User: What is the target, and where does the binder sit?

Expert: It is DOPA 4,5-dioxygenase from Pseudomonadota. The site is mostly loops, with some helix and strand, and a 94-residue minibinder meets it mainly through its second helix. All structures and binding effects here are predicted from computer models, not measured.

User: Here is the target: MVEKIPAGASRVPAVEKDIQAIRTIQSYHAHIYFETPEQRLIAERIRAEIALRFSVLLGRWHDVPVGPHALPMYQVAFMPEAFARFAPWLMLNRCGLTVLLHPNTGQPRADHTDHAVWMGQKLEIRHLQQLPENGGPEPDYIPNTAPTMSP

And the starting binder: GENVYLVFPYKPGPVFDEDAAIEGAAAAIKELPELSDLTEKEAKQFAWSVVWRADQHQLGEPLPGDRLKIRIPKAAFDALRDSAIKIVAEREAQ

Predicted complex (target, then binder):
């Protein structure tokens, strides 16, 4: 007896997602982590070099873990137009520091997990269940750097 | 975009005190009529979601009298509020 799969039947799991359009990405965050005093000095240098080369929003410097972040870090918020230059620049220049790179799609939990890219060691996302599945849009983007050098 | 502002007691200092901000914000959240049915734990979870993002984006403004004002996009606040209301409804249906 030969069993046939009916025409038009889907083999995709019941919980499958539709393909998401990249236009849903409002902005990106990169988090640059440090742990040791030597790493902190490297993170300071990278932060200064970013400010010289990219129009971004540099977040507050955190010397203790805050929010979902397991290590001290700072955030860099940037627009999709900068991705093609900034992401490769981090690949070349992070100097071994761990970086979390994620989009902002209004889905904070997914953005920090399913949508996230890690450079270096993947870290635990603290308070994962407290991150909203739907968090709405990010605040208005206003850069706080004025680049004077090429990337 | 349109914003919501949350104002709550917070004693300023050289280092941001996340726990104090969460406690103050949670109390203010529970004073909102539509969110008054949140438990203390639920209100702190709501406050956590608002506070850490505001701190990350430097959206907090110290006010006289040991208060902090934080700015939240209205659509983001509405998304969090709708989720919180659903949690209350599910709890009360049990």
């Amino acid at each position: 007896m030969v069993e046939k799969i009916p025409a038009g039947a889907s083999r995709v799991p019941a919980v499958e997602k539709d393909i998401q359009a990249i236009r849903t990405i409002q902005s990106y965050h990169a988090h640059i982590y440090f742990e040791t005093p030597e790493q902190r000095l490297i993170a300071e240098r990278i932060r200064a070099e970013i400010a010289l080369r990219f129009s971004v929003l540099l977040g507050r410097w955190h010397d203790v873990p805050v929010g979902p972040h397991a290590l001290p870090m700072y955030q860099v918020a940037f627009m999709p137009e900068a991705f093609a230059r900034f992401a490769p620049w981090l690949m070349l220049n992070r100097c071994g520091l761990t970086v979390l790179l994620h989009p902002n799609t209004g889905q904070p939990r997914a953005d920090h997990t399913d949508h996230a890219v890690w450079m270096g060691q993947k870290l635990e996302i603290r308070h994962l269940q407290q991150l909203p599945e739907n968090g709405g849009p990010e605040p208005d983007y206003i850069p706080n750097t004025a680049p004077t050098m090429s990337p | 975009g349109e914003n919501v502002y949350l104002v709550f007691p917070y004693k300023p200092g050289p280092v941001f005190d996340e726990d104090a901000a969460i406690e103050g914000a949670a109390a203010a959240i529970k004073e909102l009529p539509e969110l008054s049915d949140l438990t203390e734990k639920e209100a702190k979870q709501f406050a956590w979601s608002v506070v850490w993002r505001a701190d990350q984006h430097q959206l907090g403004e110290p006010l006289p009298g040991d208060r902090l004002k934080i700015r939240i996009p209205k659509a983001a606040f509405d998304a969090l509020r709708d989720s919180a209301i659903k949690i209350v409804a599910e709890r009360e249906a049990q």

The first candidate combines E18->N and H57->L. Binder E18, in helix 1, hydrogen-bonds to the target's G67 backbone, while H57, in helix 2, hydrogen-bonds to target E138 and rests on P139. Would it hold more firmly?

Expert: No, less firmly, by prediction. No reliable bound arrangement emerges, so contacts cannot explain it, and neither mutation can be singled out. The start remains the reference, the best design so far, on which each candidate is built.

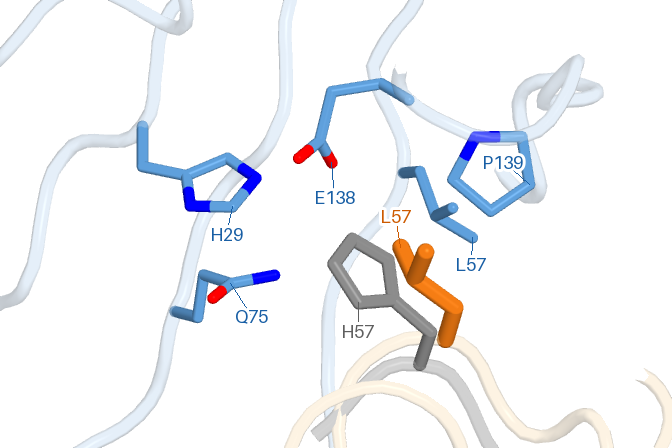
H57->L near target E138 and P139, with the old side chain gray, the new one orange and target residues blue. Dashes in these pictures mark polar contacts in a single prediction; the description keeps to bonds found in a majority of the models.

User: Binder W52, in helix 2, lies against target G67, P68, H112 and L131. Tell me if W52->F compromises binding.

Expert: It doesn't; predicted binding is much stronger. Phenylalanine keeps those partners except G67, and binder F16 now meets target H62. The smaller ring probably fits this largely nonpolar patch better. This becomes the reference.

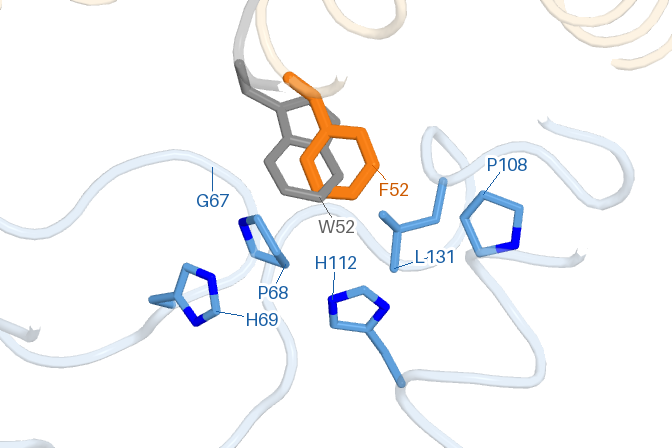
W52->F among target G67, P68, H112 and L131.

User: Also in helix 2, W48 touches target G67, P68, H127, Q130 and L131, while Q56 hydrogen-bonds to target H29 and, through its backbone, Q75. Describe W48->F with Q56->E.

Expert: Decline, predicted to be large. The binder shifts, F48 loses target P68, and E56 loses target H29. Either mutation could be responsible, and the reference stands.

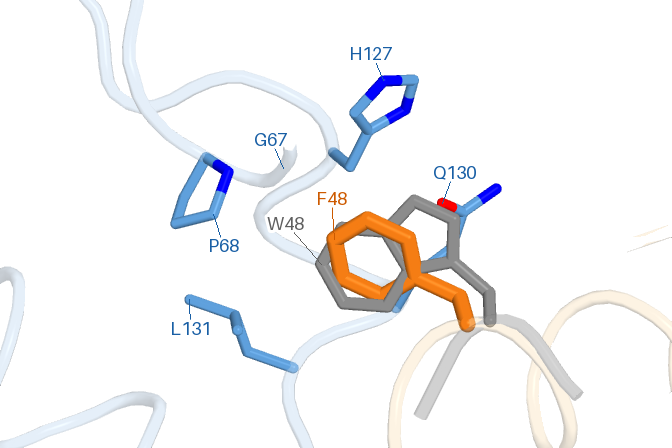
W48->F beside target G67, P68, H127, Q130 and L131.

User: Is Q56->E alone, at that contact with target H29 and Q75, worth pursuing?

Expert: No, it is predicted to bind far worse, so the reference stays. E56 keeps both partners, though binder A79 loses target N134. The contacts explain little; partly burying a new charge may be costly.

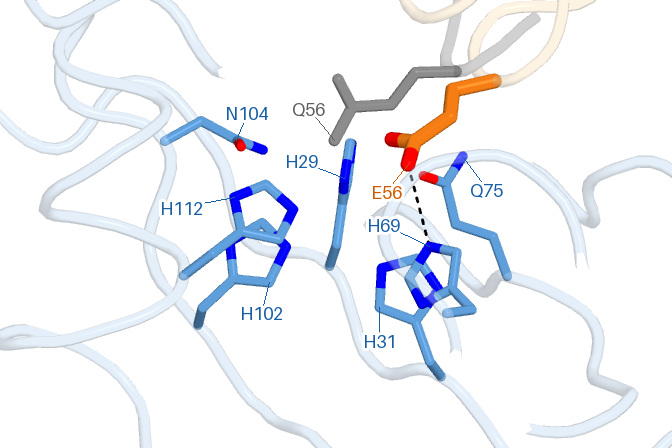
Q56->E near target H29, Q75 and H112.

User: Binder Q58, in a loop, hydrogen-bonds to the target's L58 backbone. Pairing Q58->N with Q56->E would impair recognition. True?

Expert: Not true; predicted recognition improves, and both mutations enter the reference. E56 trades its hydrogen bond to target H29 for one to H112, and N58 only grazes target L57, L58 and N144. Binder Q45 and I87 gain contacts with target Q130. Since Q56->E alone fares badly, Q58->N makes the difference here, perhaps because the shorter side chain lets the interface resettle around the glutamate.

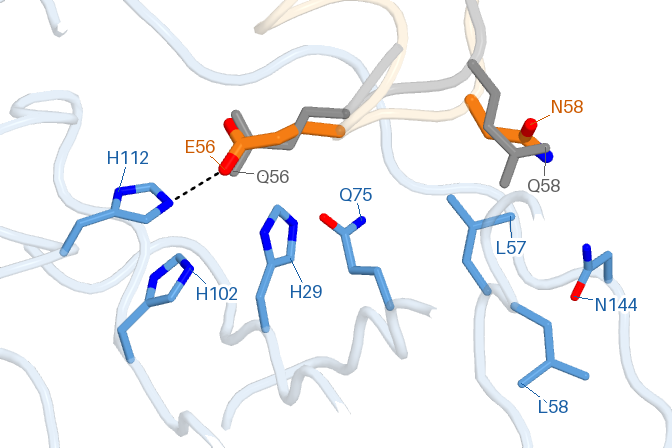
Q56->E and Q58->N with target H29, L57, L58, H112 and N144.

User: Binder G60, in strand 2, has no lasting target contact. With G60->M, would the binder hold more firmly?

Expert: Yes, more firmly in the prediction, and this becomes the reference. M60 just brushes target R60, while binder E56 loses its bond to target H112. Methionine may cover a little more surface, but the contacts hardly explain the gain.

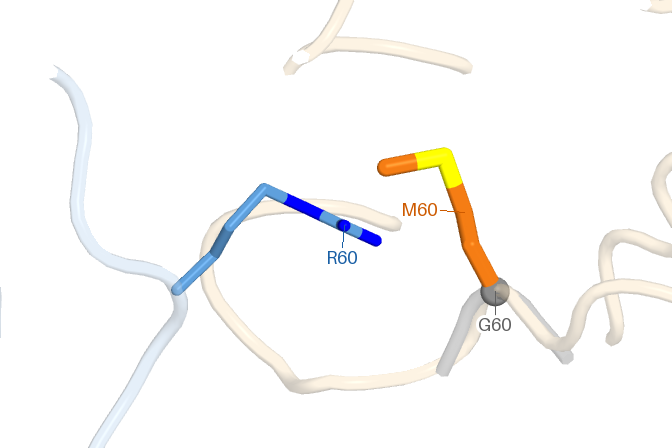
G60->M next to target R60.

User: Binder F52 now nestles against target P68, P108, H112 and L131. Does F52->Y compromise binding?

Expert: Yes, predicted binding suffers badly, so F52 stays. Tyrosine loses target P108 and H112, and binder Q45 loses its hydrogen bonds to target Q130. Tyrosine and tryptophan both add bulk and a polar group, which this patch seems to accommodate poorly.

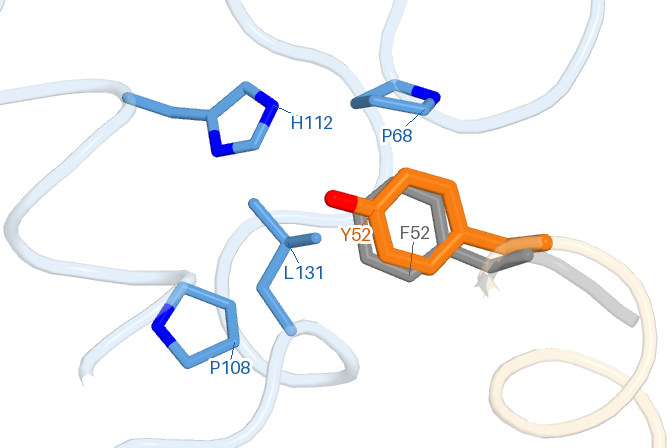
F52->Y among target P68, P108, H112 and L131.

User: Binder H57 still hydrogen-bonds to target E138 and touches P139. A verdict on the effect of H57->N?

Expert: None, as predicted binding is about level. Asparagine keeps the proline contact without the hydrogen bond, suggesting that bond is dispensable. The reference keeps H57.

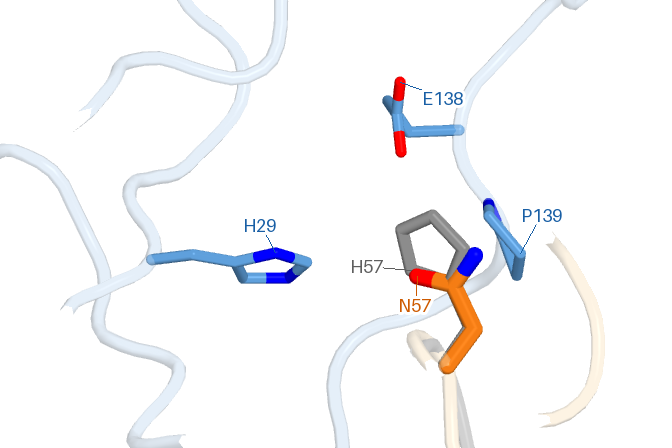
H57->N near target H29, E138 and P139.

User: Binder E18 touches target V66 and bonds to the G67 backbone; A76, in helix 3, skims target G135, G136 and P137. Is E18->S with A76->S worth pursuing?

Expert: No, computed binding is far worse, and neither is kept. S76 gains a hydrogen bond to the target's P137 backbone, but S18 scarcely reaches target V66, and binder Q45 lets go of target Q130. Serine may be too short at 18, though the pairing leaves the blame uncertain.

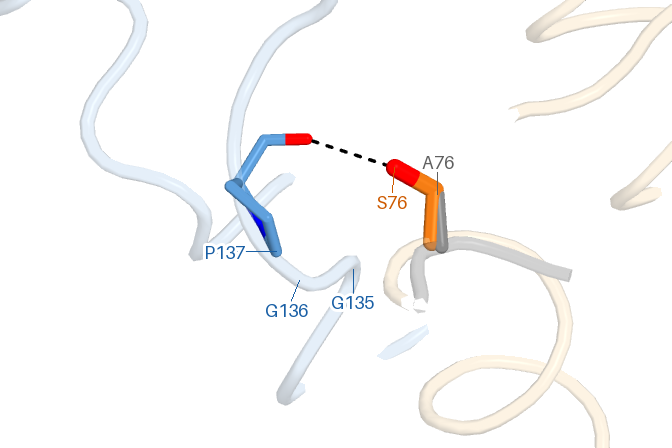
A76->S beside target G135, G136 and P137.

User: Binder loop residue L59 leans on target P139, and K86, in helix 3, forms a salt bridge with target E133. L59->A with K86->Q would impair recognition. True?

Expert: Not true; predicted recognition stays steady. A59 loses its contact and Q86 only grazes target E133, so both interactions look peripheral. The reference is unchanged.

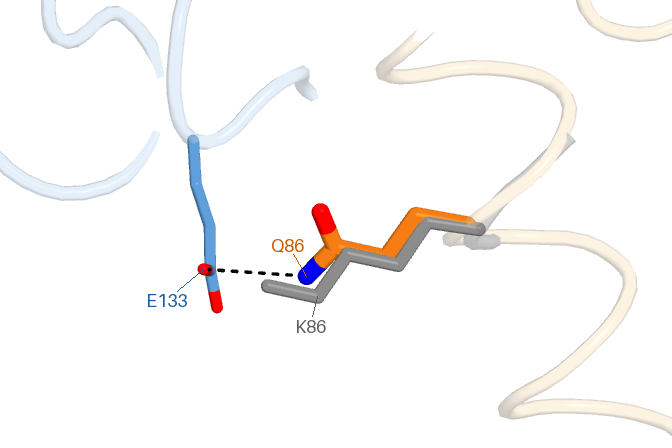
K86->Q near target E133.

User: Binder K41, in helix 2, has no consistent partner, and A75, in helix 3, touches target P137. Would K41->A with A75->E hold more firmly?

Expert: No, the expected hold is about as firm as before, and neither is adopted. E75 still touches target P137, probably with its charge toward solvent.

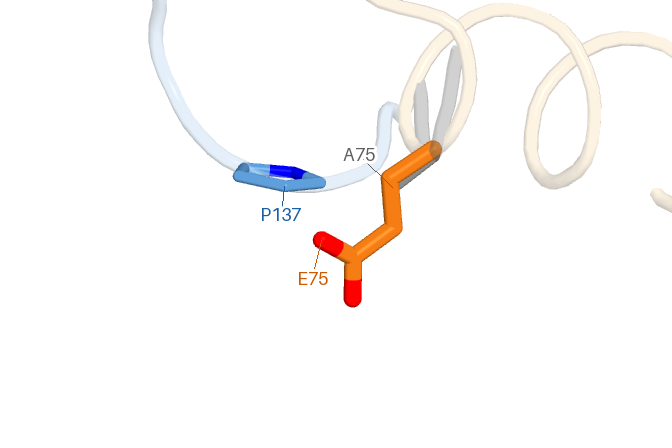
A75->E beside target P137.

User: Back to binder A76, lightly touching target G135 through P137. Tell me if A76->W compromises binding.

Expert: Yes, modelled binding weakens, so alanine stays. Tryptophan hydrogen-bonds to the target's G135 and P137 backbones and lies against G136 and P139, yet binder Q45 loses target Q130. As in the candidate with serine here, local gains may come at the expense of the fit elsewhere.

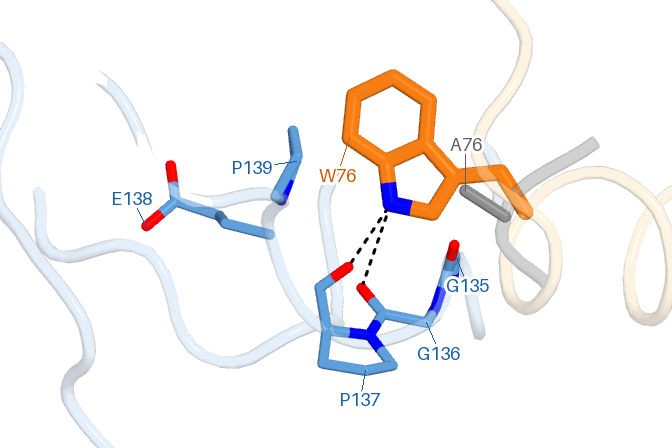
A76->W along the target loop from G135 to P139.

User: In the current reference, binder N58 hydrogen-bonds to the target's L58 backbone. Describe the consequence of N58->L.

Expert: None, or nearly so, by prediction. Leucine settles against target L57 and G59, so nonpolar contact plausibly replaces the hydrogen bond. N58 is retained.

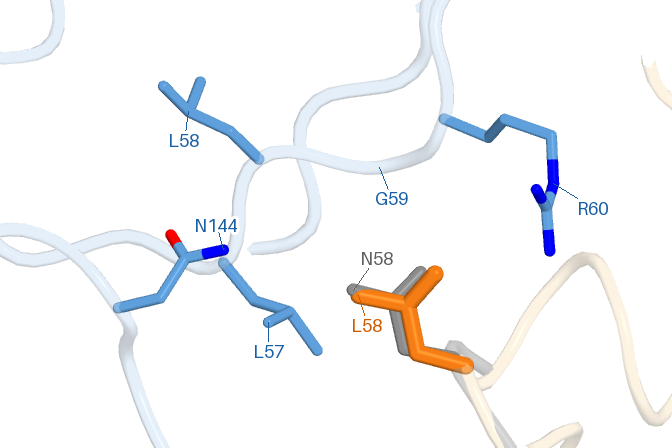
N58->L near target L57, L58 and G59.

User: Binder E18 contacts target V66 and G67, and L80, in helix 3, meets target P132 and G135. Is E18->W with L80->M worth pursuing?

Expert: No, it is predicted to bind worse and is set aside. W18 touches both partners but lacks the backbone hydrogen bond, and M80 loses target P132. Binder F52 also loses target P108, while binder E90 nears the like-charged target E133. Any of these could contribute.

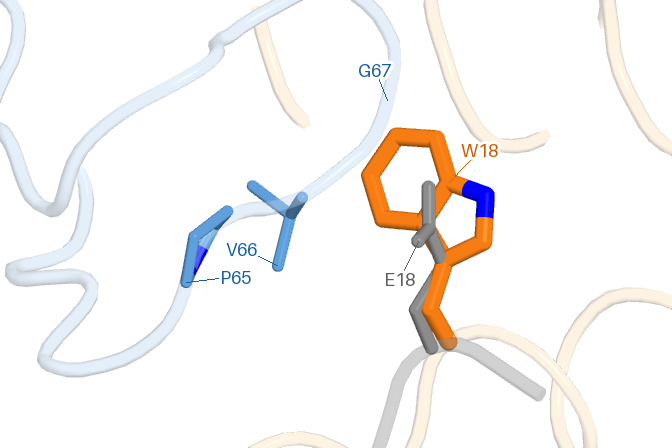
E18->W beside target P65, V66 and G67.

User: K86->M replaces the binder lysine paired with target E133. It would impair recognition. True?

Expert: Not true; computed recognition holds steady. Methionine makes no stable contact, again suggesting that this salt bridge adds little. The reference keeps K86.

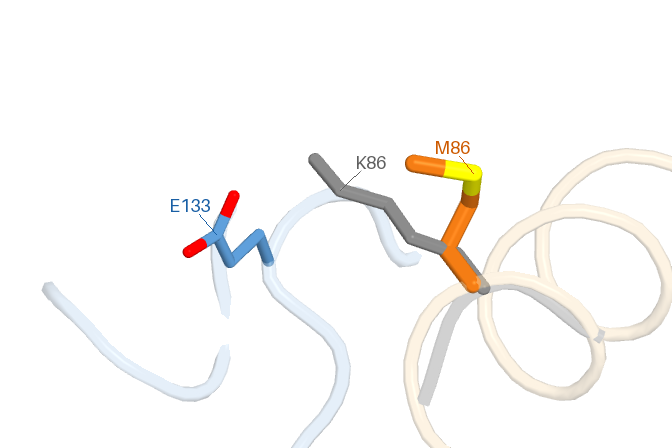
K86->M near target E133.

User: Binder R53, in helix 2, touches target P108 and forms a salt bridge with E138; the binder's terminal Q94 has no regular partner. Would R53->Q with Q94->S hold more firmly?

Expert: No, about as firmly, the predictions say, so neither is kept. Q53 hydrogen-bonds to the target's G135 backbone instead, S94 stays free, and binder E56 bonds to target H69. These gains may offset the lost salt bridge and the hydrogen bonds lost by binder H57 and N58.

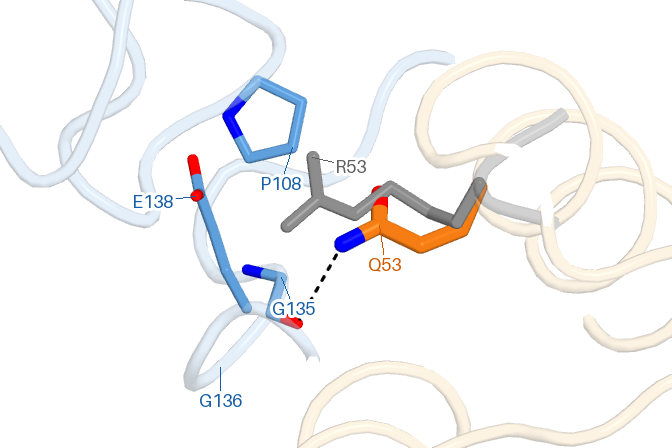
R53->Q among target P108, G135 and E138.

User: Which design is best overall?

Expert: The one carrying W52->F, Q56->E, Q58->N and G60->M, predicted to bind far better than the start: GENVYLVFPYKPGPVFDEDAAIEGAAAAIKELPELSDLTEKEAKQFAWSVVFRADEHNLMEPLPGDRLKIRIPKAAFDALRDSAIKIVAEREAQ

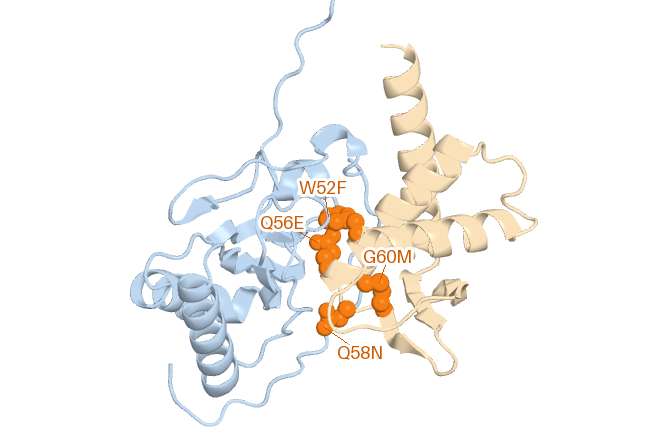
The final complex, with the target pale blue, the binder pale orange and the mutated side chains as orange spheres.

User: What does this target want from a binder?

Expert: The predictions favor an aromatic core on binder helix 2: phenylalanine at 52 against target P68, P108, H112 and L131, with W48 retained beside it. Around that core, they favor keeping binder E18 bonded to target G67 and binder Q45 to target Q130, though neither interaction is tested alone. They also favor methionine at 60, and glutamate at 56 when 58 is asparagine or leucine.

Binder positions 53, 57, 59, 75 and 86 tolerate the substitutions tried, even where salt bridges disappear. The predictions argue against tyrosine or tryptophan at 52, tryptophan at 76, and glutamate at 56 while 58 remains glutamine.